Side-chain swaps in a nanobody against aminodeoxychorismate synthase component 2

The target is aminodeoxychorismate synthase component 2 from Bacteroidota, or possibly one domain of it: MNLSEVYHGVSTSIALVQPVSGKSEKLFQGLPERIEVGRYHSWIVIDENFPASLEVTARDEHGYIMALQHKQFDVQGVQFHPESVLTPDGETIMRNWLR

The starting nanobody, numbered sequentially along the chain: QVQLVESGGGSVQAGGSLRLSCAASGYTFSIAMMGWFRQAPGKEREGVAALSRDGRYTYYADSVKGRFTVSLDNAKNTVYLQMNSLKPEDTALYYCAALQLIFFGRSPPDFIDYWGQGTQVTVSA

Predicted complex (target, then binder):
């Protein structure tokens, strides 16, 4: 796969979502409730068949899941590219991931 | 899914150098960032260094800045940690970890274990 296609993504606004488990959210600490992120895929995460062990931590303007975390373990996932120039807060997300 | 395998640990005298490697296999396109954590006896696991896959972002813990260098070989899907000027305080089990993109076209993620098994680094005074 040619990596040059990754930076042709689109900027998407995402809203941070309060975790339902009450567990602290890790990746977006210190960021405003809404940030811009770069996404490079048409794939979306939908709520249908969403694993019970995971919880949503961000959604886009259409309600699609853009970030999640495990309710118990220190495991996170995102549907955007933190490394993209279209994700201005990517360095903060990386630092938070490492805490 | 992705598997991470560390290597390169060992014993060295203070002031010495080691280079750790972490090879990622499986659906590696899903990896956005890779990093190194360590856990010394009796302590919590702590972040050491990381970089984004495109090299745009790098992070170093204050305790290793200037001594450790993280790098990535995208052709081999391998992240390296070059550790120079090692101190006894660097003695720990070193783990590789990855931050992954989710739901990349084939199935929902089942990523509970994004950590390698760890590689021991022991630094003698």
């Amino acid at each position: 796969m040619n990596l040059s296609e990754v930076y042709h993504g689109v900027s998407t606004s995402i809203a941070l979502v309060q975790p339902v488990s009450g567990k602290s959210e890790k990746l977006f600490q210190g960021l405003p409730e809404r940030i811009e992120v770069g996404r490079y895929h048409s794939w979306i995460v939908i709520d249908e068949n969403f694993p019970a062990s995971l919880e949503v931590t961000a959604r886009d303007e259409h309600g699609y899941i853009m970030a999640l975390q495990h309710k118990q373990f220190d495991v996170q996932g995102v549907q955007f590219h933190p490394e993209s120039v279209l994700t201005p807060d990517g360095e903060t997300i990386m630092r938070n991931w490492l805490r | 899914q992705v598997q991470l395998v560390e290597s390169g640990g060992g014993s060295v005298q203070a002031g010495g150098s080691l280079r750790l490697s972490c090879a990622a296999s499986g659906y590696t396109f899903s990896i956005a960032m890779m990093g190194w954590f360590r856990q010394a006896p009796g302590k919590e696991r702590e972040g050491v260094a990381a970089l984004s896959r495109d090299g745009r972002y790098t992070y170093y813990a204050d305790s290793v800045k200037g001594r450790f260098t993280v790098s990535l070989d995208n052709a081999k899907n391998t992240v390296y940690l070059q550790m120079n000027s090692l101190k006894p305080e660097d003695t720990a089990l070193y783990y590789c970890a990855a931050l992954q993109l989710i739901f990349f076209g084939r199935s929902p993620p089942d990523f509970i274990d994004y950590w390698g098994q760890g590689t021991q680094v022991t630094v003698s005074a």

All structures and binding effects described here are predicted by computation, and none has been measured at the bench.

The first variant carries Phe103Ser in the binder's CDR3, where the phenylalanine only grazes the target's Trp43, Val45 and Gln79. The swap is predicted to be neutral, so the starting design remains the incumbent. Serine keeps a faint contact with Gln79, and the ring was probably contributing little to this pose.

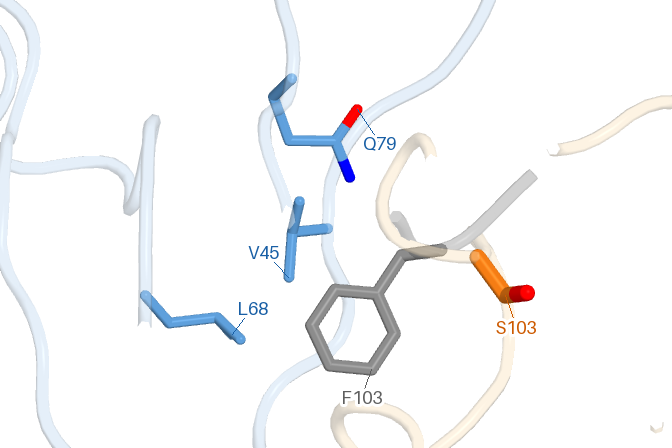
Phe103Ser near the target's Val45, Leu68 and Gln79, with the old side chain gray, the new one orange and target residues blue. The close-ups each come from a single predicted structure, whose polar contacts are dashed; the description keeps to bonds found in a majority of the models.

Leu101Met, also in CDR3, replaces a leucine that rests against the target's His81. This variant is inferior by the score, and it cannot be placed on the target with confidence. Methionine is similarly hydrophobic but longer and more flexible, so the compact, branched shape of leucine may matter here.

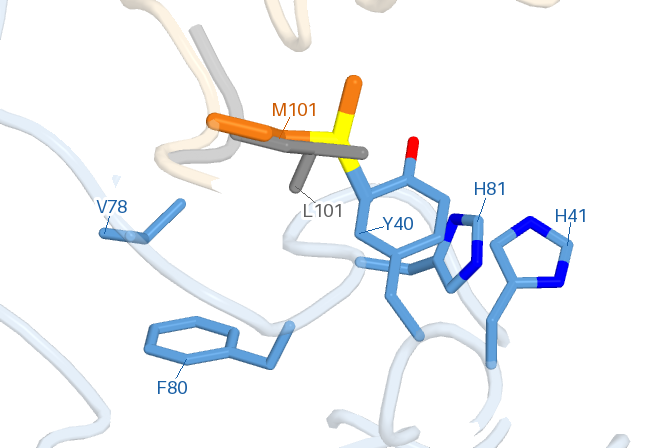
Leu101Met beside the target's Val78, Phe80 and His81.

Next door is Ile102Asn. The binder's isoleucine nestles among the target's Val45, Leu68, Gly77, Val78 and Gln79, while its backbone hydrogen-bonds to the Val78 backbone and to Gln79. The change is predicted to be deleterious, and no reliable pose emerges. Asparagine is of similar size, but its amide would probably give up water for little return in this largely nonpolar patch.

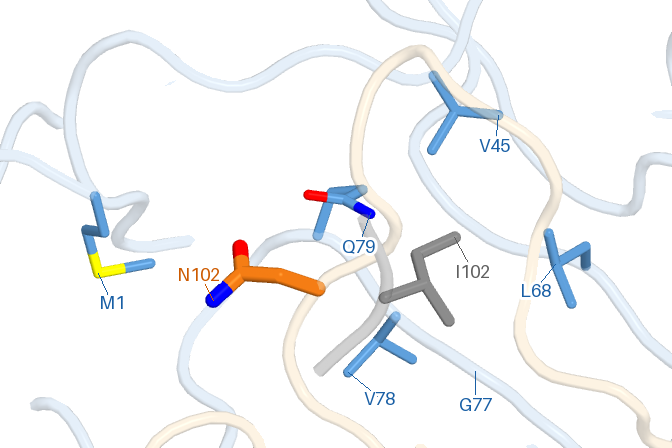
Ile102Asn among the target's Val45, Leu68, Gly77, Val78 and Gln79.

Ile112Val takes one carbon from a CDR3 residue that just brushes the target's Val75. By the score the variant is far inferior, and its placement is uncertain. So light a contact does not explain so large a loss. The isoleucine might help support the loop's own fold, but that is conjecture.

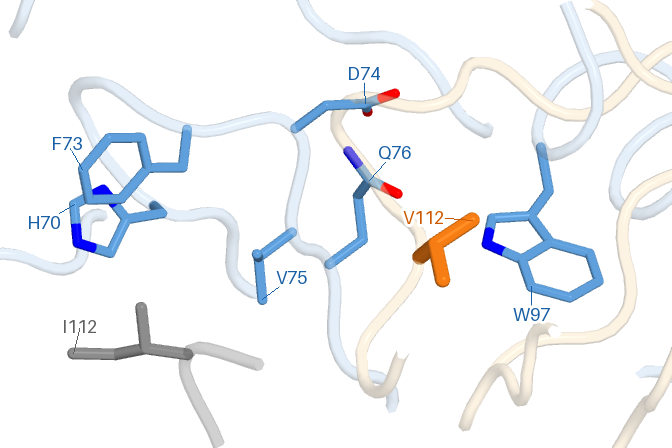
Ile112Val laid onto the incumbent's pose, near the target's Asp74, Val75, Gln76 and Trp97.

In CDR2, Leu51Tyr replaces a leucine with only a glancing contact to the target's Met94. The swap is predicted to be deleterious. The tyrosine finds no lasting partner on the target, and its bulk may instead disturb the nanobody's own packing.

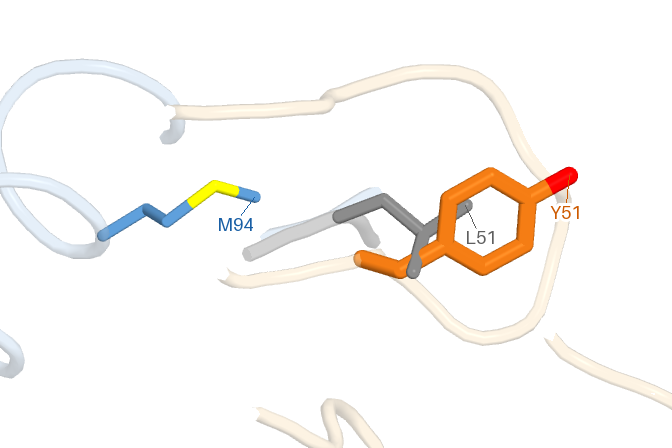
Leu51Tyr with the target's Met94.

Ile102Lys returns to the CDR3 isoleucine that lies between the target's Val45, Leu68 and the stretch from Gly77 to Gln79. This one is predicted to be strongly deleterious, and the complex has no dependable arrangement. Taken with asparagine, it suggests that the site wants a hydrophobic side chain, and that burying a charge costs more than burying an amide.

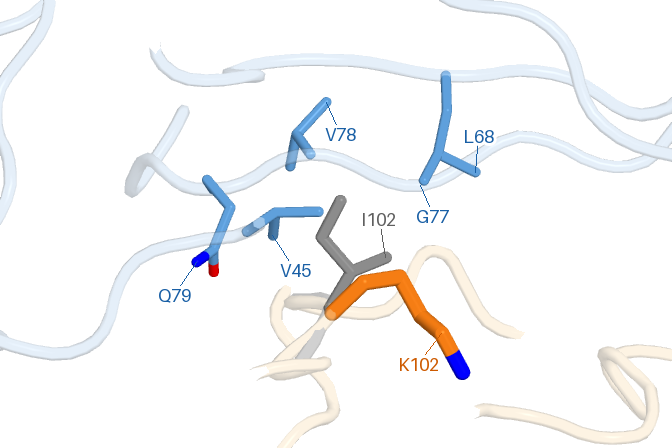
Ile102Lys among the target's Val45, Leu68, Gly77, Val78 and Gln79.

Leu99Tyr alters the CDR3 leucine that lies against the target's Gln76 and Trp97. The variant comes out inferior by the score, without a trustworthy pose. Leucine plausibly fits closely beside the tryptophan, where a longer, rigid ring ending in a hydroxyl would be hard to accommodate.

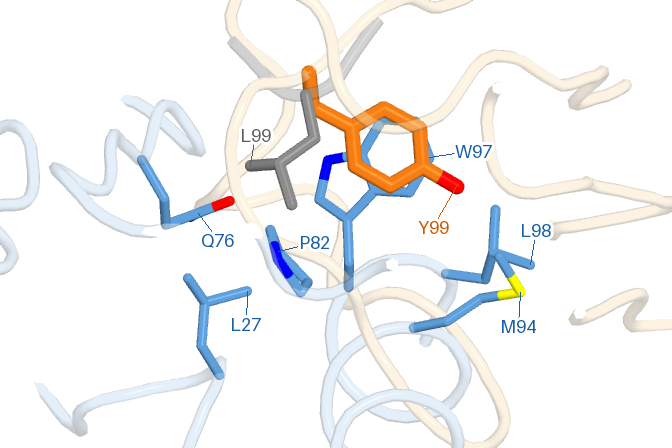
Leu99Tyr laid onto the incumbent's pose, near the target's Gln76, Met94, Trp97 and Leu98.

Ala32Leu enlarges a CDR1 residue that scarcely reaches the target's Pro82 and Glu83. The swap is predicted to be beneficial, and this variant becomes the incumbent. Leucine now sits against the target's His81. Elsewhere, the binder's Arg56 gains a hydrogen bond to the Glu83 backbone, Leu101 meets Gln79, and Phe104 meets Val45. The larger side chain seems to fill space that alanine left open, perhaps settling the neighboring loops as well.

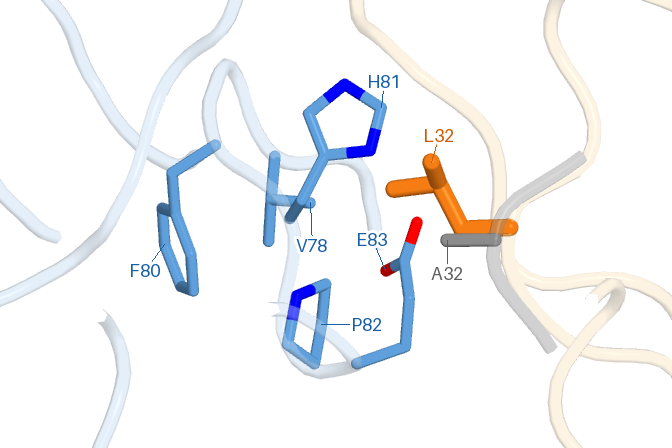
Ala32Leu beside the target's His81, Pro82 and Glu83.

On that background, Tyr59Thr shrinks a CDR2 residue that lies across Met94, Arg95 and Leu98 of a target helix. The result is superior by the score, so the incumbent now carries Leu32 and Thr59. Threonine retains only the Leu98 contact, and the binder's Tyr57 loses its packing against Glu83. The contacts do not explain the gain, though a smaller side chain may let the helix seat more comfortably.

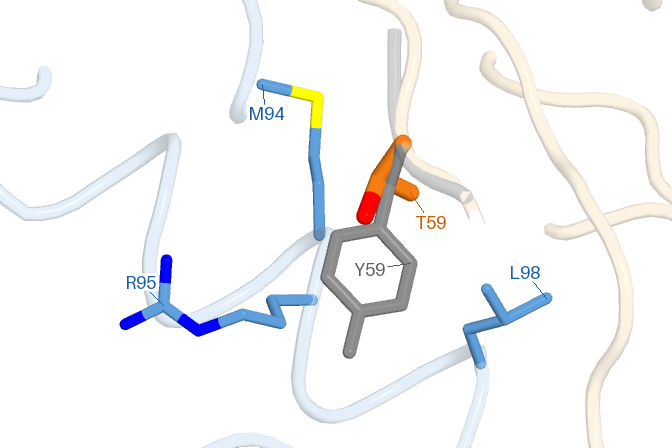
Tyr59Thr facing the target's Met94, Arg95 and Leu98.

Leu99Gln revisits the CDR3 leucine next to the target's Gln76 and Trp97. It is predicted to be severely deleterious, leaving the binding mode unresolved. Glutamine would put a polar amide against the indole. Since tyrosine also fares poorly, the position appears to need both a nonpolar surface and roughly leucine's size.

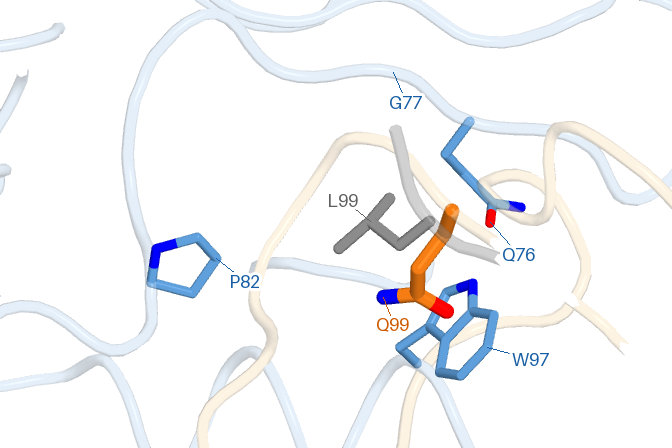
Leu99Gln laid onto the incumbent's pose, near the target's Gln76, Gly77, Pro82 and Trp97.

At the end of CDR3, Tyr114Ser removes a ring that leans on the target's Val75. The score puts the variant about level with the incumbent, which stays. Serine only skims Val75, suggesting that the aromatic contact is worth little.

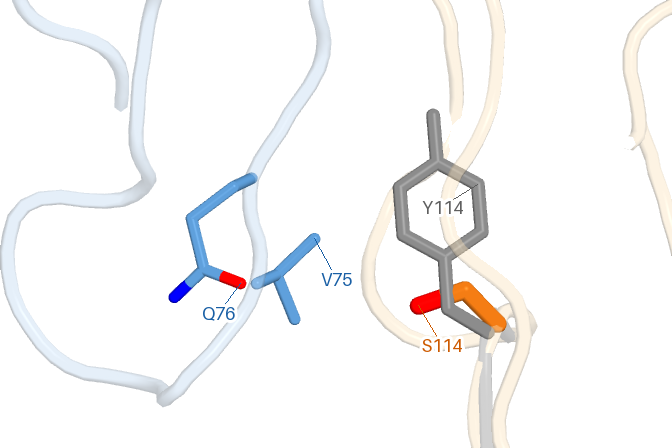
Tyr114Ser near the target's Val75 and Gln76.

Tyr114Arg trades the same ring and its Val75 contact for a long, charged side chain. This too is predicted to be neutral, and Tyr114 is kept. Arginine makes no persistent contact with the target, while the binder's Phe111 picks up the target's Leu54. Tolerance of both serine and arginine points to a peripheral, probably solvent-exposed position.

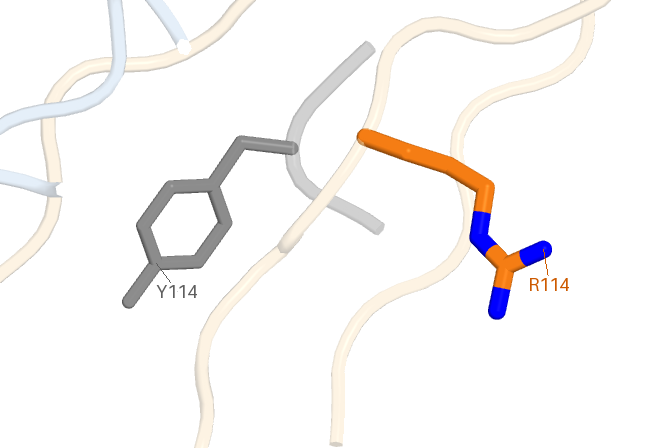
Tyr114Arg, with the old binder laid onto the new pose and no target residue close enough to draw.

Ala50Tyr puts a large ring in CDR2 where the alanine's methyl group meets the target's Trp97. The variant is markedly inferior by the score and has no convincing docked position. Alanine already reaches the tryptophan, so there is probably no room for tyrosine without pushing the helix away.

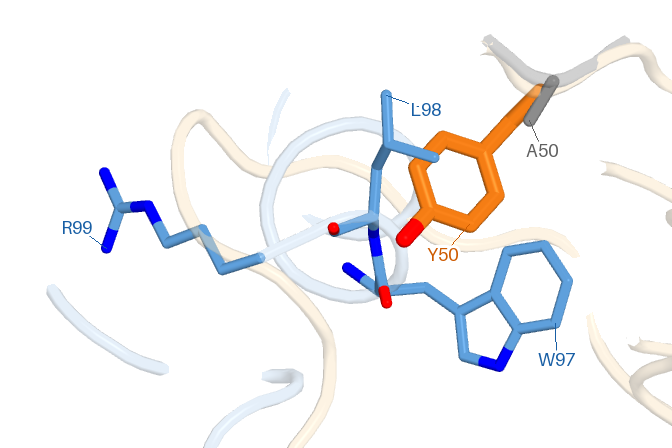
Ala50Tyr laid onto the incumbent's pose, near the target's Trp97, Leu98 and Arg99.

Arg56Trp changes a CDR2 arginine that, in the current model, makes only light contact with the target's Glu83. The swap is predicted to be strongly deleterious, and the pose becomes unreliable. That contact alone hardly accounts for it. The arginine may matter through its positive charge near the glutamate or the backbone hydrogen bond seen earlier, or the indole may simply not fit.

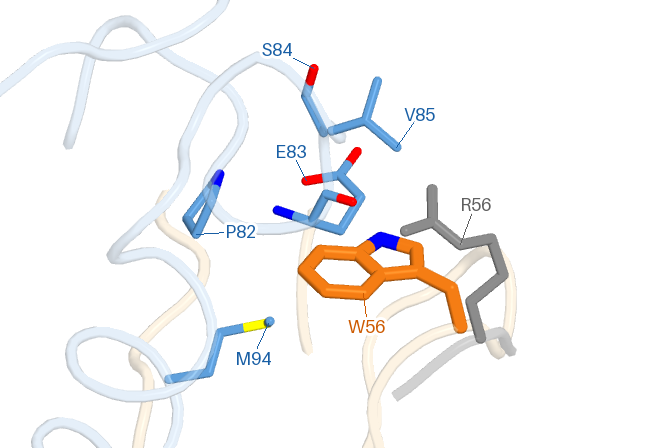
Arg56Trp laid onto the incumbent's pose, near the target's Pro82, Glu83, Ser84 and Val85.

Tyr57Arg replaces the neighboring tyrosine, which hydrogen-bonds to the backbone of the target's Glu91 and lies against Glu91 and Met94. It is predicted to be neutral and is not carried forward. Arginine bonds to the Glu83 backbone instead and lies along Glu83 and Met94. The binder's Ala50, Ser52 and Thr59 also gain contacts with Leu98, Glu83 and Met94, respectively. One workable arrangement seems to have been exchanged for another of equal value.

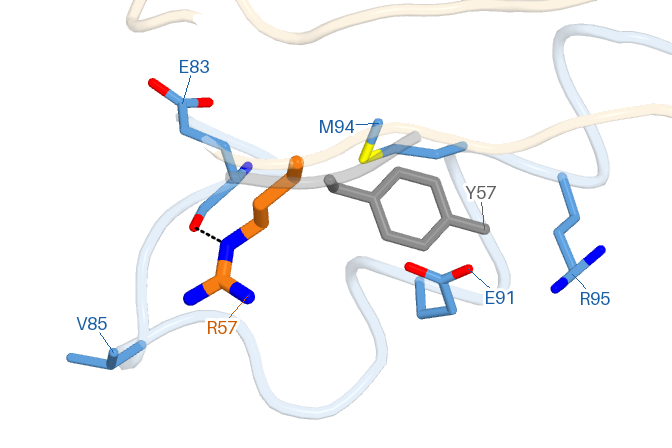
Tyr57Arg among the target's Glu83, Glu91, Met94 and Arg95.

Leu101Ser shortens the CDR3 leucine that now contacts both Gln79 and His81 of the target. By the score this variant is inferior. Serine hydrogen-bonds to Gln79, the binder's Phe103 gains contact with Val45 and Gln79, and Ile112 with Val75. However, the hydrogen bonds from the binder's Ile102 backbone to Gln79 and from its Trp115 to the Asp74 backbone disappear. As with methionine, the likely lesson is that leucine's particular shape suits His81 and helps keep the loop aligned.

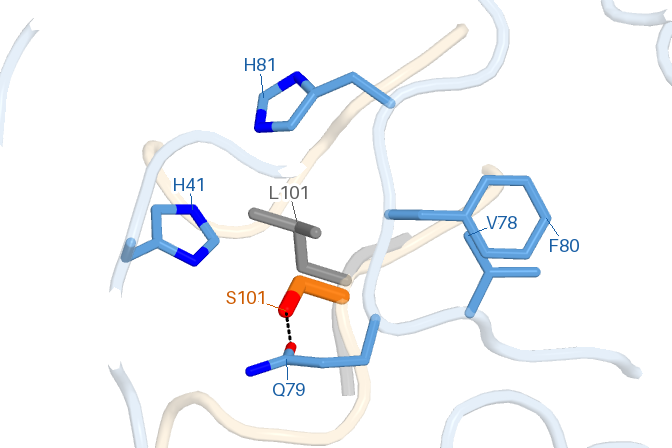
Leu101Ser beside the target's Val78, Gln79, Phe80 and His81.

Gln100Ser alters a CDR3 residue whose backbone hydrogen-bonds to the backbone of the target's Val78. The change is predicted to be neutral, and the incumbent keeps its glutamine. Serine makes the same bond, as one would expect of an interaction that uses only main-chain atoms.

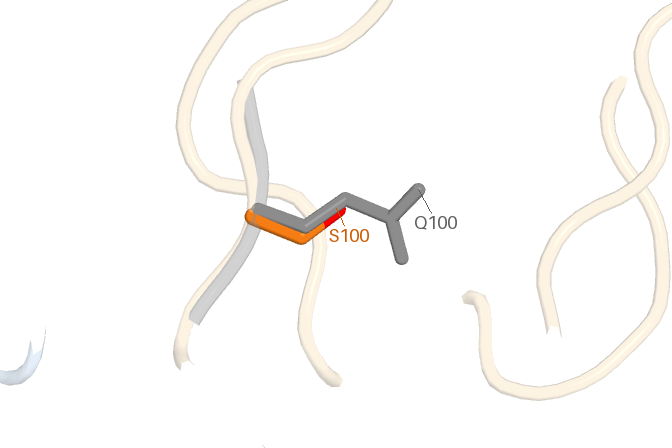
Gln100Ser, with no target residue close enough to draw.

Phe104Asp puts an acidic side chain in place of a CDR3 phenylalanine that by now has no consistent contact with the target. The swap is predicted to be beneficial, and the variant takes over as the incumbent. Aspartate does not engage the target either, so contacts offer no explanation. Replacing an exposed hydrophobic ring with a well-solvated group may favor the loop's bound conformation.

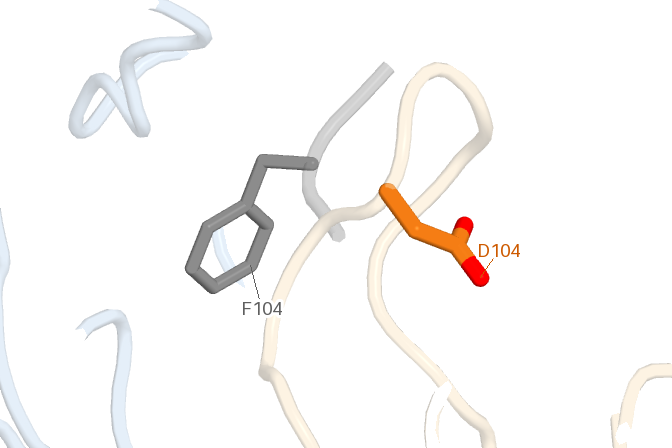
Phe104Asp, with the old binder laid onto the new pose and no target residue close enough to draw.

The best design overall combines Ala32Leu, Tyr59Thr and Phe104Asp. It is far superior to the start by the score, and its interface is predicted with confidence.

Its sequence is: QVQLVESGGGSVQAGGSLRLSCAASGYTFSILMMGWFRQAPGKEREGVAALSRDGRYTTYADSVKGRFTVSLDNAKNTVYLQMNSLKPEDTALYYCAALQLIFDGRSPPDFIDYWGQGTQVTVSA

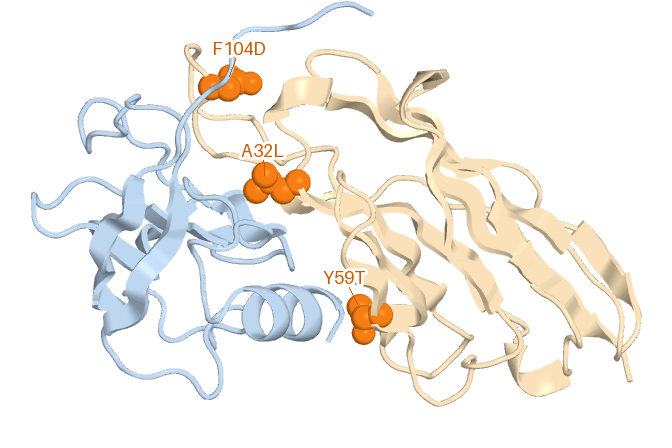
The final complex, with the target pale blue, the binder pale orange and the side chains that differ from the start shown as orange spheres.

The predictions favor a binder that covers the target's helical Met94, Trp97 and Leu98 with closely fitted, mostly nonpolar side chains. The binder's Met33, Phe37, Ala50, Ala97 and Leu99 surround Trp97, although of these only Ala50 and Leu99 were varied. Position 50 appears to need a small residue and position 99 a medium aliphatic one. At position 59, threonine against Leu98 is preferred to tyrosine.

Along the target's strand at Val78, the favored arrangement pairs the backbones of binder residues 100 and 102 with the target's main chain and seats Ile102 against Val45 and Leu68. Leucines at binder positions 32 and 101 cover the target's His81, and Arg56 reaches the backbone of Glu83. Ile112 is worth keeping despite its slight contact, and aspartate is preferred to phenylalanine at position 104. Binder positions 57, 100, 103 and 114 tolerate the swaps tried.

The predictions argue against polar side chains at binder positions 99, 101 and 102, methionine at 101, and large aromatic rings at 50, 51, 56 and 99. They also give no reason to pursue extra contacts for their own sake, since fit around Trp97, Val78 and His81 appears to matter more.